Substitutions in a nanobody against a Planktotalea frisia response regulator

The target is a response regulator transcription factor from Planktotalea frisia.

Target sequence: MSELVGPLQTAKTDQDVFAFAKPELSARETEVLSLLATGMQTGRIAEKTGLAEITVSKHFRTARQKLRAATREQALIIAMQHGLLKF

Starting nanobody, numbered sequentially along the chain: EVQLVESGGGVVQPGGSLRLSCAASGSVGSIQLMAWYRQAPGKQRELVALITRKGTTESADSVKGRFTISRVNAKDTVYLQMNSLRPEDTALYYCYMLSLRGNNLNMYWGQGTLVTVSS

Backbone model:
Amino acid sequence: MSELVGPLQTAKTDQDVFAFAKPELSARETEVLSLLATGMQTGRIAEKTGLAEITVSKHFRTARQKLRAATREQALIIAMQHGLLKF
Amino acid sequence: EVQLVESGGGVVQPGGSLRLSCAASGSVGSIQLMAWYRQAPGKQRELVALITRKGTTESADSVKGRFTISRVNAKDTVYLQMNSLRPEDTALYYCYMLSLRGNNLNMYWGQGTLVTVSS
């Protein structure tokens, strides 16, 4: 059942919750997207997480695939809209 | 277009204090996160402190206890209070804001304000 049901739910908003399609990100995917949201570059994310840069990029790619996002920026938007990031 | 304008940088002696401020020159939308970064000559830009929409703050270990980030929600303004300044804090300090405007995410950066700590 959707999060909010009522007369105003006929229009799409950023607040809409898509319970059936709500993606679940891994802990690493959540971590690297949250760090990207702070403005951190991939190399610094790798240092902070202790991962190789290629591994960080793989987490970005799998997160984008789960969110059906064409770009990292789209992935951030979708993740924030679904409340998937730690902040 | 939106511009972030930093101010409050300058030359200060070790042990001194400065307060940096950053304001947006237009509507930035719904701010999700604000941060300060710094870059010393020849070094990579590093996160100094961040503050979330909910008011949660985080700081780099090198500045914990000395620097405090804060915000003024009504003015889309973020501050960095820098106390007990050290020569290694010398850097160009950049403001960062992440905002959501409808279905658009915007990452705004300022041009930086210089902080020099020297005797």
């Amino acid at each position: 059942m959707s999060e909010l049901v009522g007369p105003l739910q006929t229009a799409k908003t950023d607040q809409d919750v898509f319970a059936f399609a709500k993606p679940e990100l891994s802990a690493r995917e959540t971590e690297v997207l949250s760090l990207l949201a702070t403005g951190m570059q991939t190399g610094r994310i790798a240092e902070k997480t202790g991962l190789a840069e290629i591994t960080v990029s793989k987490h970005f790619r799998t997160a984008r695939q789960k969110l059906r996002a064409a770009t990292r920026e789209q992935a951030l938007i979708i993740a924030m809209q679904h409340g998937l990031l730690k902040f | 277009e939106v511009q972030l304008v930093e101010s409050g940088g300058g030359v200060v002696q070790p042990g001194g204090s400065l307060r940096l401020s950053c304001a947006a020159s237009g509507s930035v939308g719904s701010i999700q996160l604000m941060a300060w970064y710094r870059q010393a000559p020849g070094k990579q830009r590093e996160l100094v402190a961040l503050i979330t929409r909910k008011g949660t703050t985080e700081s780099a270990d090198s500045v914990k206890g000395r620097f405090t980030i804060s915000r003024v929600n009504a003015k889309d303004t973020v501050y960095l209070q820098m106390n007990s300044l050290r020569p290694e804090d010398t850097a160009l300090y950049y403001c960062y804001m992440l905002s959501l405007r409808g279905n658009n995410l915007n990452m705004y950066w300022g041009q930086g304000t210089l902080v020099t700590v020297s005797s």

All structures and outcomes here are computed rather than measured, and real binding may differ.

In the starting binder, Tyr96 hydrogen-bonds to the backbone of target Ala37 and lies against Ala37, Thr38 and Gly39, while Leu105 touches target Leu76, Ile77 and Met80. What does Tyr96→Trp + Leu105→Asn do to these CDR3 contacts? The pair is predicted to impair binding, and no reliable pose emerges. Losing either the hydroxyl or the nonpolar leucine could be responsible. The starting design remains the parent, the best so far and the basis for further substitutions.

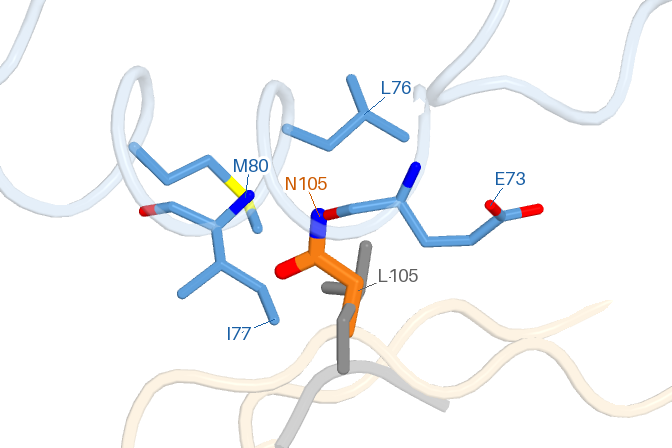
Leu105→Asn is overlaid on the parent's pose, with the old side chain gray, the new one orange and target Glu73, Leu76, Ile77 and Met80 blue. Here and below, any dashes link polar atoms that lie close in one sampled model; the description keeps to bonds found in a majority of the models.

What about Tyr96→Phe alone, which keeps the ring beside target Ala37, Thr38 and Gly39 without the hydroxyl? It comes out behind in the prediction and cannot be placed with confidence. The hydroxyl's bond to the target backbone probably helps position the binder.

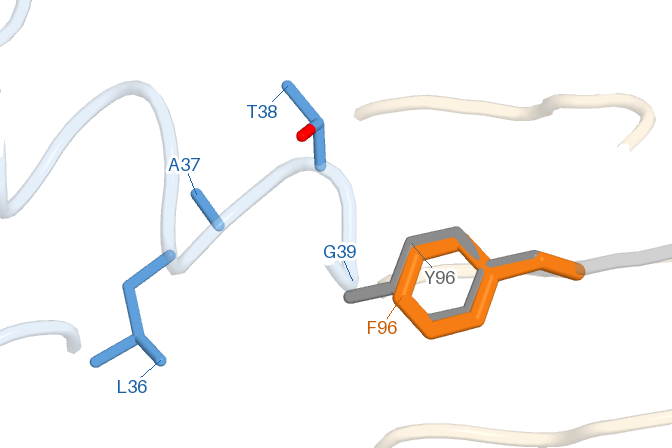
Tyr96→Phe is overlaid on the parent's pose beside target Leu36, Ala37, Thr38 and Gly39.

Binder Glu58 in CDR2 has no stable contact; in CDR3, Asn103 hydrogen-bonds to target Gln81 and Asn104 grazes target Ile77. How does Glu58→Lys + Asn103→Met + Asn104→Ile fare? It is predicted to bind much more tightly and becomes the parent. Lys58 reaches target Phe87, Met103 rests on target Ile77, and Ile104 has no lasting partner. Binder Leu50 shifts from target Thr38 to Phe87, Tyr96 gains a hydrogen bond to the backbone of target Gly39, and Tyr37 loses one to that of target Met40. Covering more nonpolar surface may explain the gain, though no single substitution can be credited.

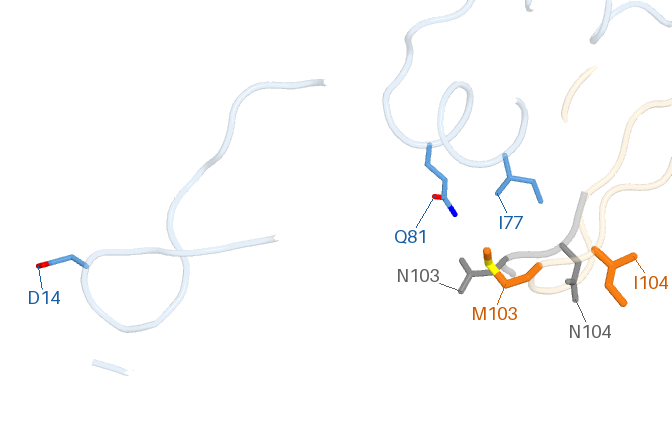
Asn103→Met + Asn104→Ile is shown with target Asp14, Ile77 and Gln81.

Binder Lys54 in CDR2 makes no consistent contact with the target. What follows from Lys54→Gln? The substitution is predicted to be beneficial and is carried forward. Gln54 has no consistent partner either, so although a positive charge is gone, the contacts do not explain the result.

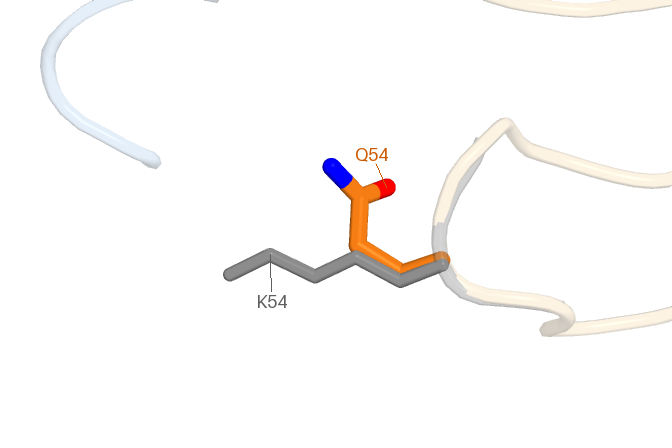
Lys54→Gln is shown with no target residue near enough to draw.

Binder Tyr96 now bonds to the backbone of both target Ala37 and Gly39. What does Tyr96→Trp do by itself? The prediction puts it far behind the parent. The binder adopts another pose, with Trp96 against target Met80 and Phe87. The larger ring, lacking a hydroxyl, probably cannot reproduce tyrosine's fit along the backbone.

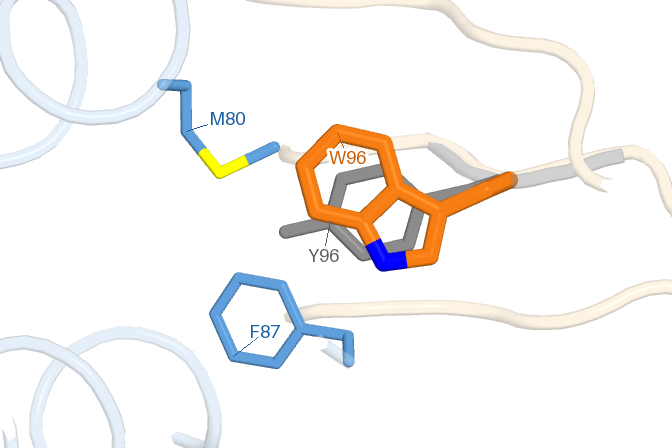
Tyr96→Trp is shown with target Met80 and Phe87, the parent overlaid on the new pose.

Binder Leu50 in CDR2 leans on target Phe87. How does the shorter side chain of Leu50→Val compare? Binding is predicted to be much weaker. Val50 still touches Phe87, while binder Leu100 loses target Met80, and binder Leu33, Leu47 and Lys58 pick up target Ala37, Thr38 and Phe87, respectively. Leucine's reach may matter for seating the interface, but these shifts do not clearly explain so large a loss.

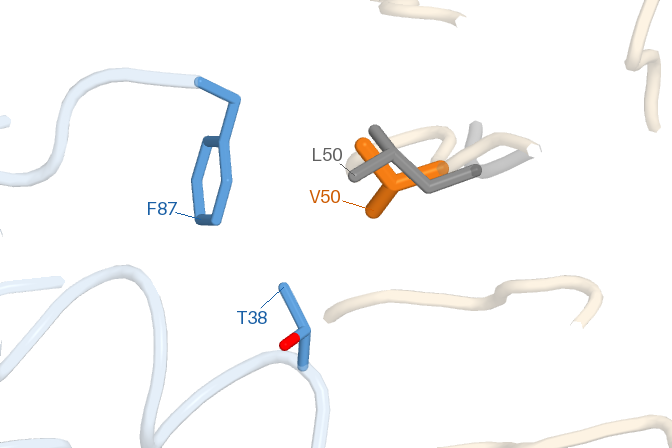
Leu50→Val is shown with target Thr38 and Phe87.

Binder Leu33 in CDR1 touches target Thr38 and Phe87, Tyr96 holds the target backbone, and Leu100 in CDR3 covers target Ile77 and Met80. What comes of Leu33→Met + Tyr96→Leu + Leu100→Gln? It is predicted to be strongly deleterious. In an altered pose, Met33 and Leu96 meet target Met80, and Gln100 has no stable contact. Losing tyrosine's hydrogen bonds is one plausible cause, and making position 100 polar is another.

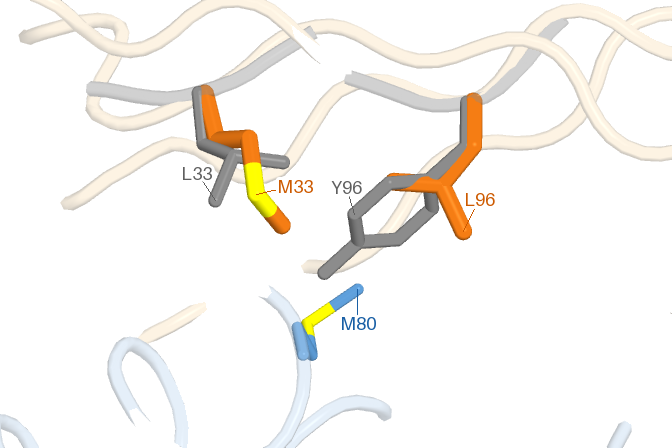
Leu33→Met + Tyr96→Leu is shown with target Met80, the parent overlaid on the new pose.

What if Tyr96→Phe + Leu100→Phe replaces the binder residues lying on target Ala37 to Gly39 and on Ile77 and Met80? The variant is predicted to bind more weakly. The pose changes, taking Phe96 to target Met80 and Phe100 to target Glu73. This fits the idea that the hydroxyl holds position 96 in place, though Phe100 may contribute.

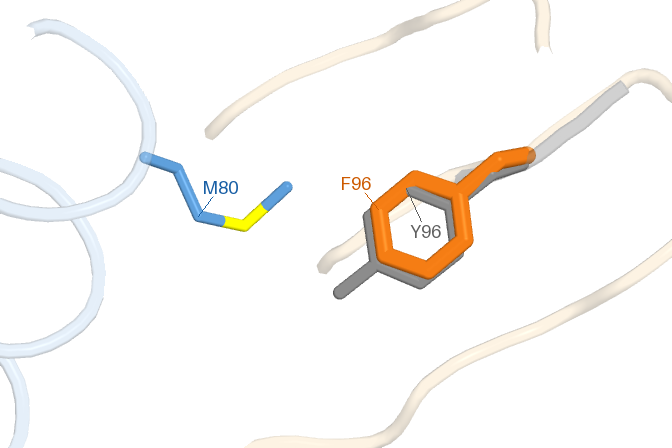
Tyr96→Phe is shown with target Met80, the parent overlaid on the new pose.

Near the backbone-bonding Tyr96, binder Leu98 bridges target Ala37 and Met80, while Leu105 now touches target Glu73, Leu76 and Ile77. Where does Tyr96→Lys + Leu98→Val + Leu105→Phe land? It comes out far behind in the prediction, with no dependable pose. A flexible, charged lysine is probably a poor stand-in for tyrosine, and resizing both leucines may disturb packing too.

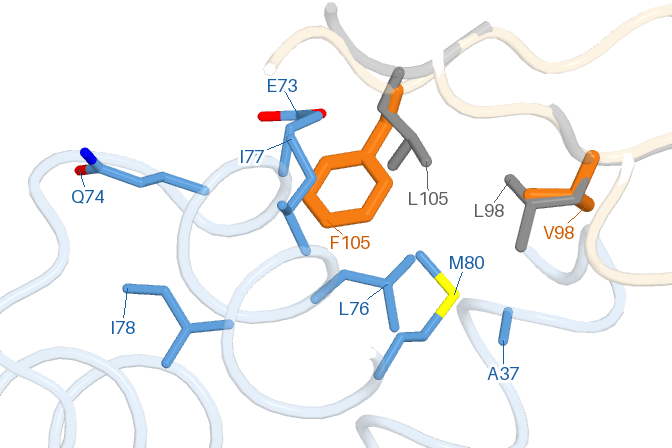
Leu98→Val + Leu105→Phe is overlaid on the parent's pose near target Ala37, Glu73, Leu76, Ile77 and Met80.

Binder Leu33 sits on target Thr38 and Phe87, and Leu105 on the target helix around Leu76. What happens with the aromatic pair Leu33→Phe + Leu105→Tyr? It is predicted to impair binding severely, leaving the binder's placement uncertain. One or both rings may be too bulky for spaces that fit leucine.

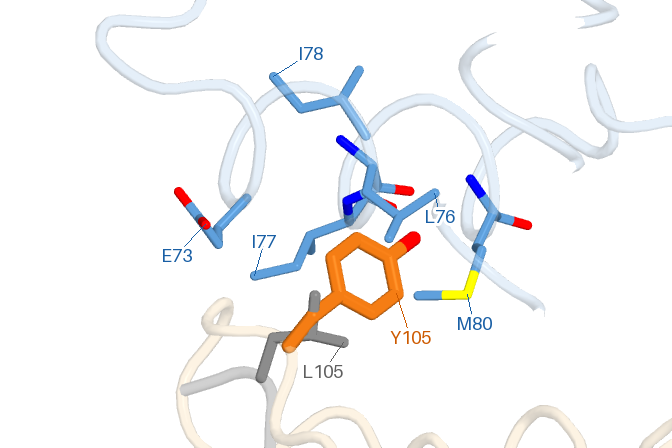
Leu105→Tyr is overlaid on the parent's pose near target Glu73, Leu76, Ile77 and Met80.

Binder Leu33, Tyr96 and Leu98 together cover target Ala37 to Gly39, Met80 and Phe87. What is the effect of Leu33→Asn + Tyr96→Met + Leu98→Phe? Much weaker binding is predicted, and no convincing pose is found. Added polarity at 33, lost hydrogen bonds at 96 and crowding at 98 are all possible causes.

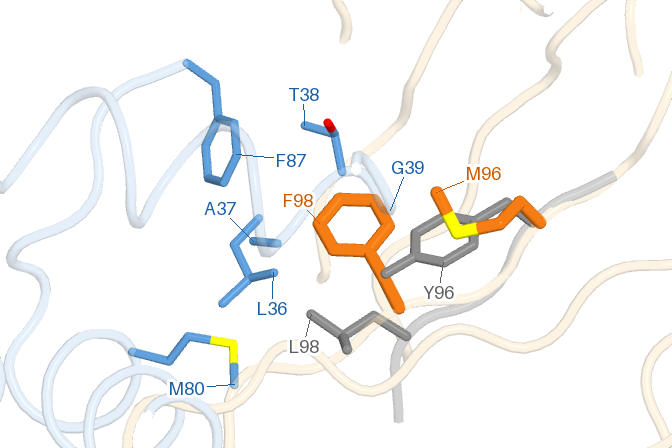
Tyr96→Met + Leu98→Phe is overlaid on the parent's pose near target Leu36 to Gly39, Met80 and Phe87.

Binder Thr52 in CDR2 touches target Phe87, and Leu105 meets target Glu73, Leu76 and Ile77. How does Thr52→Lys + Leu105→Ile turn out? The pair is predicted to be highly deleterious and yields no trustworthy pose. A long, charged lysine may sit poorly beside the phenyl ring, or isoleucine's branching may misfit the helix.

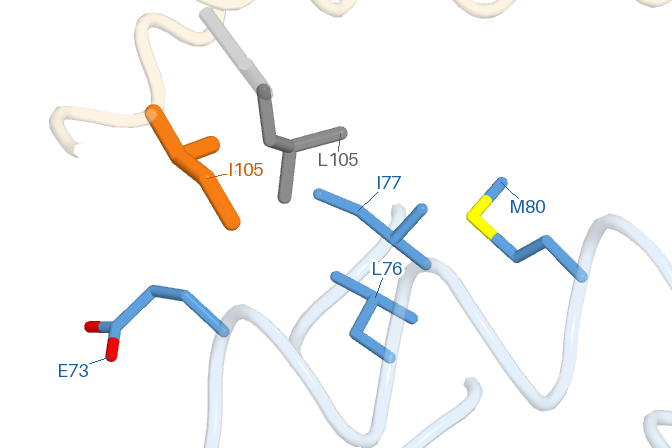
Leu105→Ile is shown with target Glu73, Leu76, Ile77 and Met80.

In the binder's CDR3, Leu100 rests on target Ile77 and Met80, while Asn106 has no regular partner. What does Leu100→Ile + Asn106→Gly do? It comes out ahead in the prediction and becomes the parent. Ile100 keeps both contacts, Gly106 adds none, and Tyr96 loses its bond to target Gly39 while keeping that to Ala37. A better-fitting branch or a more flexible loop could help, but the contacts alone do not account for the gain.

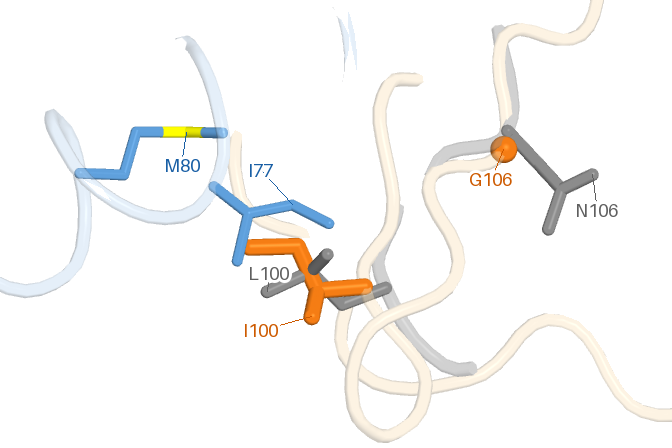
Leu100→Ile + Asn106→Gly is shown with target Ile77 and Met80.

Binder Leu50 and Thr52 both touch target Phe87, and Tyr96 bonds to target Ala37. What results from Leu50→Gln + Thr52→Lys + Tyr96→Arg? These substitutions are predicted to impair binding greatly, and the pose is unresolved. Polar and charged groups are costly to bury, and this surface probably offers little in return.

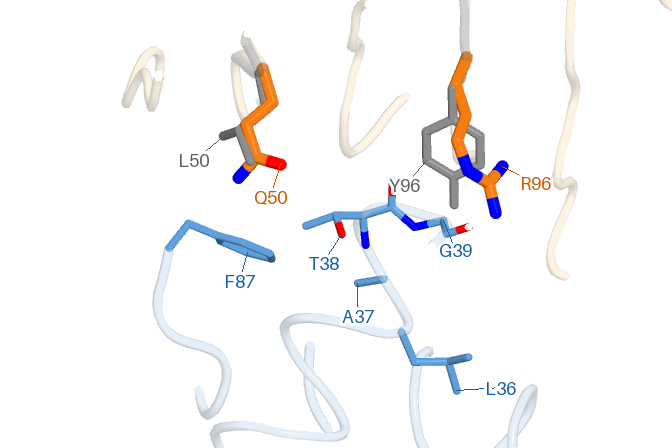
Leu50→Gln + Tyr96→Arg is overlaid on the parent's pose near target Leu36 to Gly39 and Phe87.

With binder Thr52 on target Phe87 and Leu98 on target Ala37 and Met80, how does Thr52→Leu + Leu98→Gly compare? It falls far behind in the prediction, without a settled pose. Glycine probably leaves a gap in the interface, and leucine at 52 might crowd the target's ring.

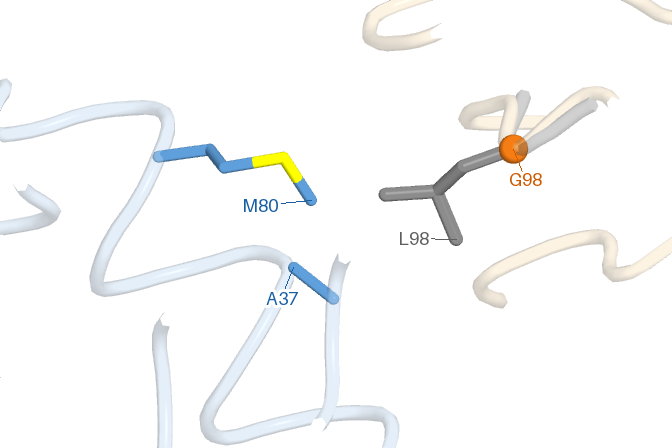
Leu98→Gly is overlaid on the parent's pose near target Ala37 and Met80.

Binder Tyr96 lies along target Ala37 to Gly39, Ile100 touches target Ile77 and Met80, and Gly102 in CDR3 has no stable contact. What about Tyr96→Trp + Ile100→Phe + Gly102→Ala? The variant is predicted to bind far more weakly and cannot be positioned reliably. Tryptophan is a likely contributor, given its earlier result alone.

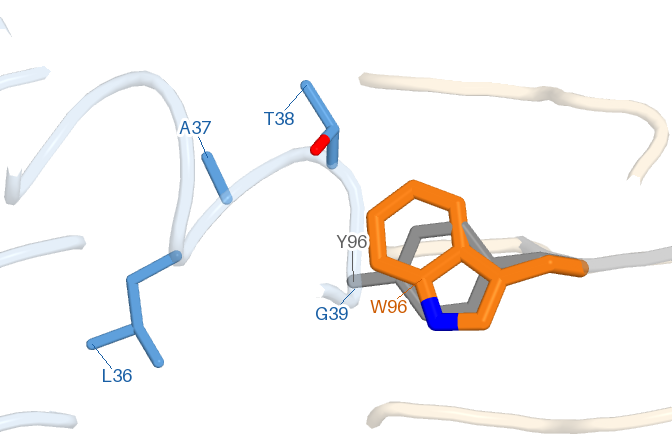
Tyr96→Trp is overlaid on the parent's pose beside target Leu36, Ala37, Thr38 and Gly39.

The best design carries Lys54→Gln + Glu58→Lys + Leu100→Ile + Asn103→Met + Asn104→Ile + Asn106→Gly. It has a confidently modelled interface and is predicted to bind much more tightly than the start.

Its sequence: EVQLVESGGGVVQPGGSLRLSCAASGSVGSIQLMAWYRQAPGKQRELVALITRQGTTKSADSVKGRFTISRVNAKDTVYLQMNSLRPEDTALYYCYMLSIRGMILGMYWGQGTLVTVSS

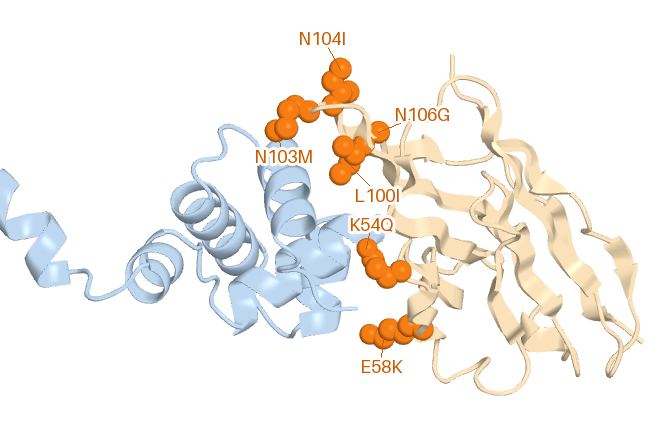
The final complex shows the target in pale blue and the binder in pale orange, with side chains that differ from the start as orange spheres.

The predictions favor a binder that pairs hydrogen bonds to the target backbone with close nonpolar packing. Binder Tyr96 bonds to target Ala37, and every variant replacing it falls behind, including phenylalanine and tryptophan alone. Framework Tyr37, Trp109 and Leu47, never varied here, engage target Thr38, Gly39 and Met40, respectively.

On the target helix bearing Leu76, Ile77 and Met80, the predictions favor nonpolar side chains without rings: binder Leu98, Ile100, Met103 and Leu105, with Gln32 alongside. Around target Phe87 they favor binder Leu33, Leu50 and the small Thr52. They argue against shortening Leu50 to valine and, less certainly because those substitutions come in groups, against aromatic bulk, added polarity or gaps at these packing positions. Positions without direct contact are also worth varying, as the predicted gain from Gln54 suggests.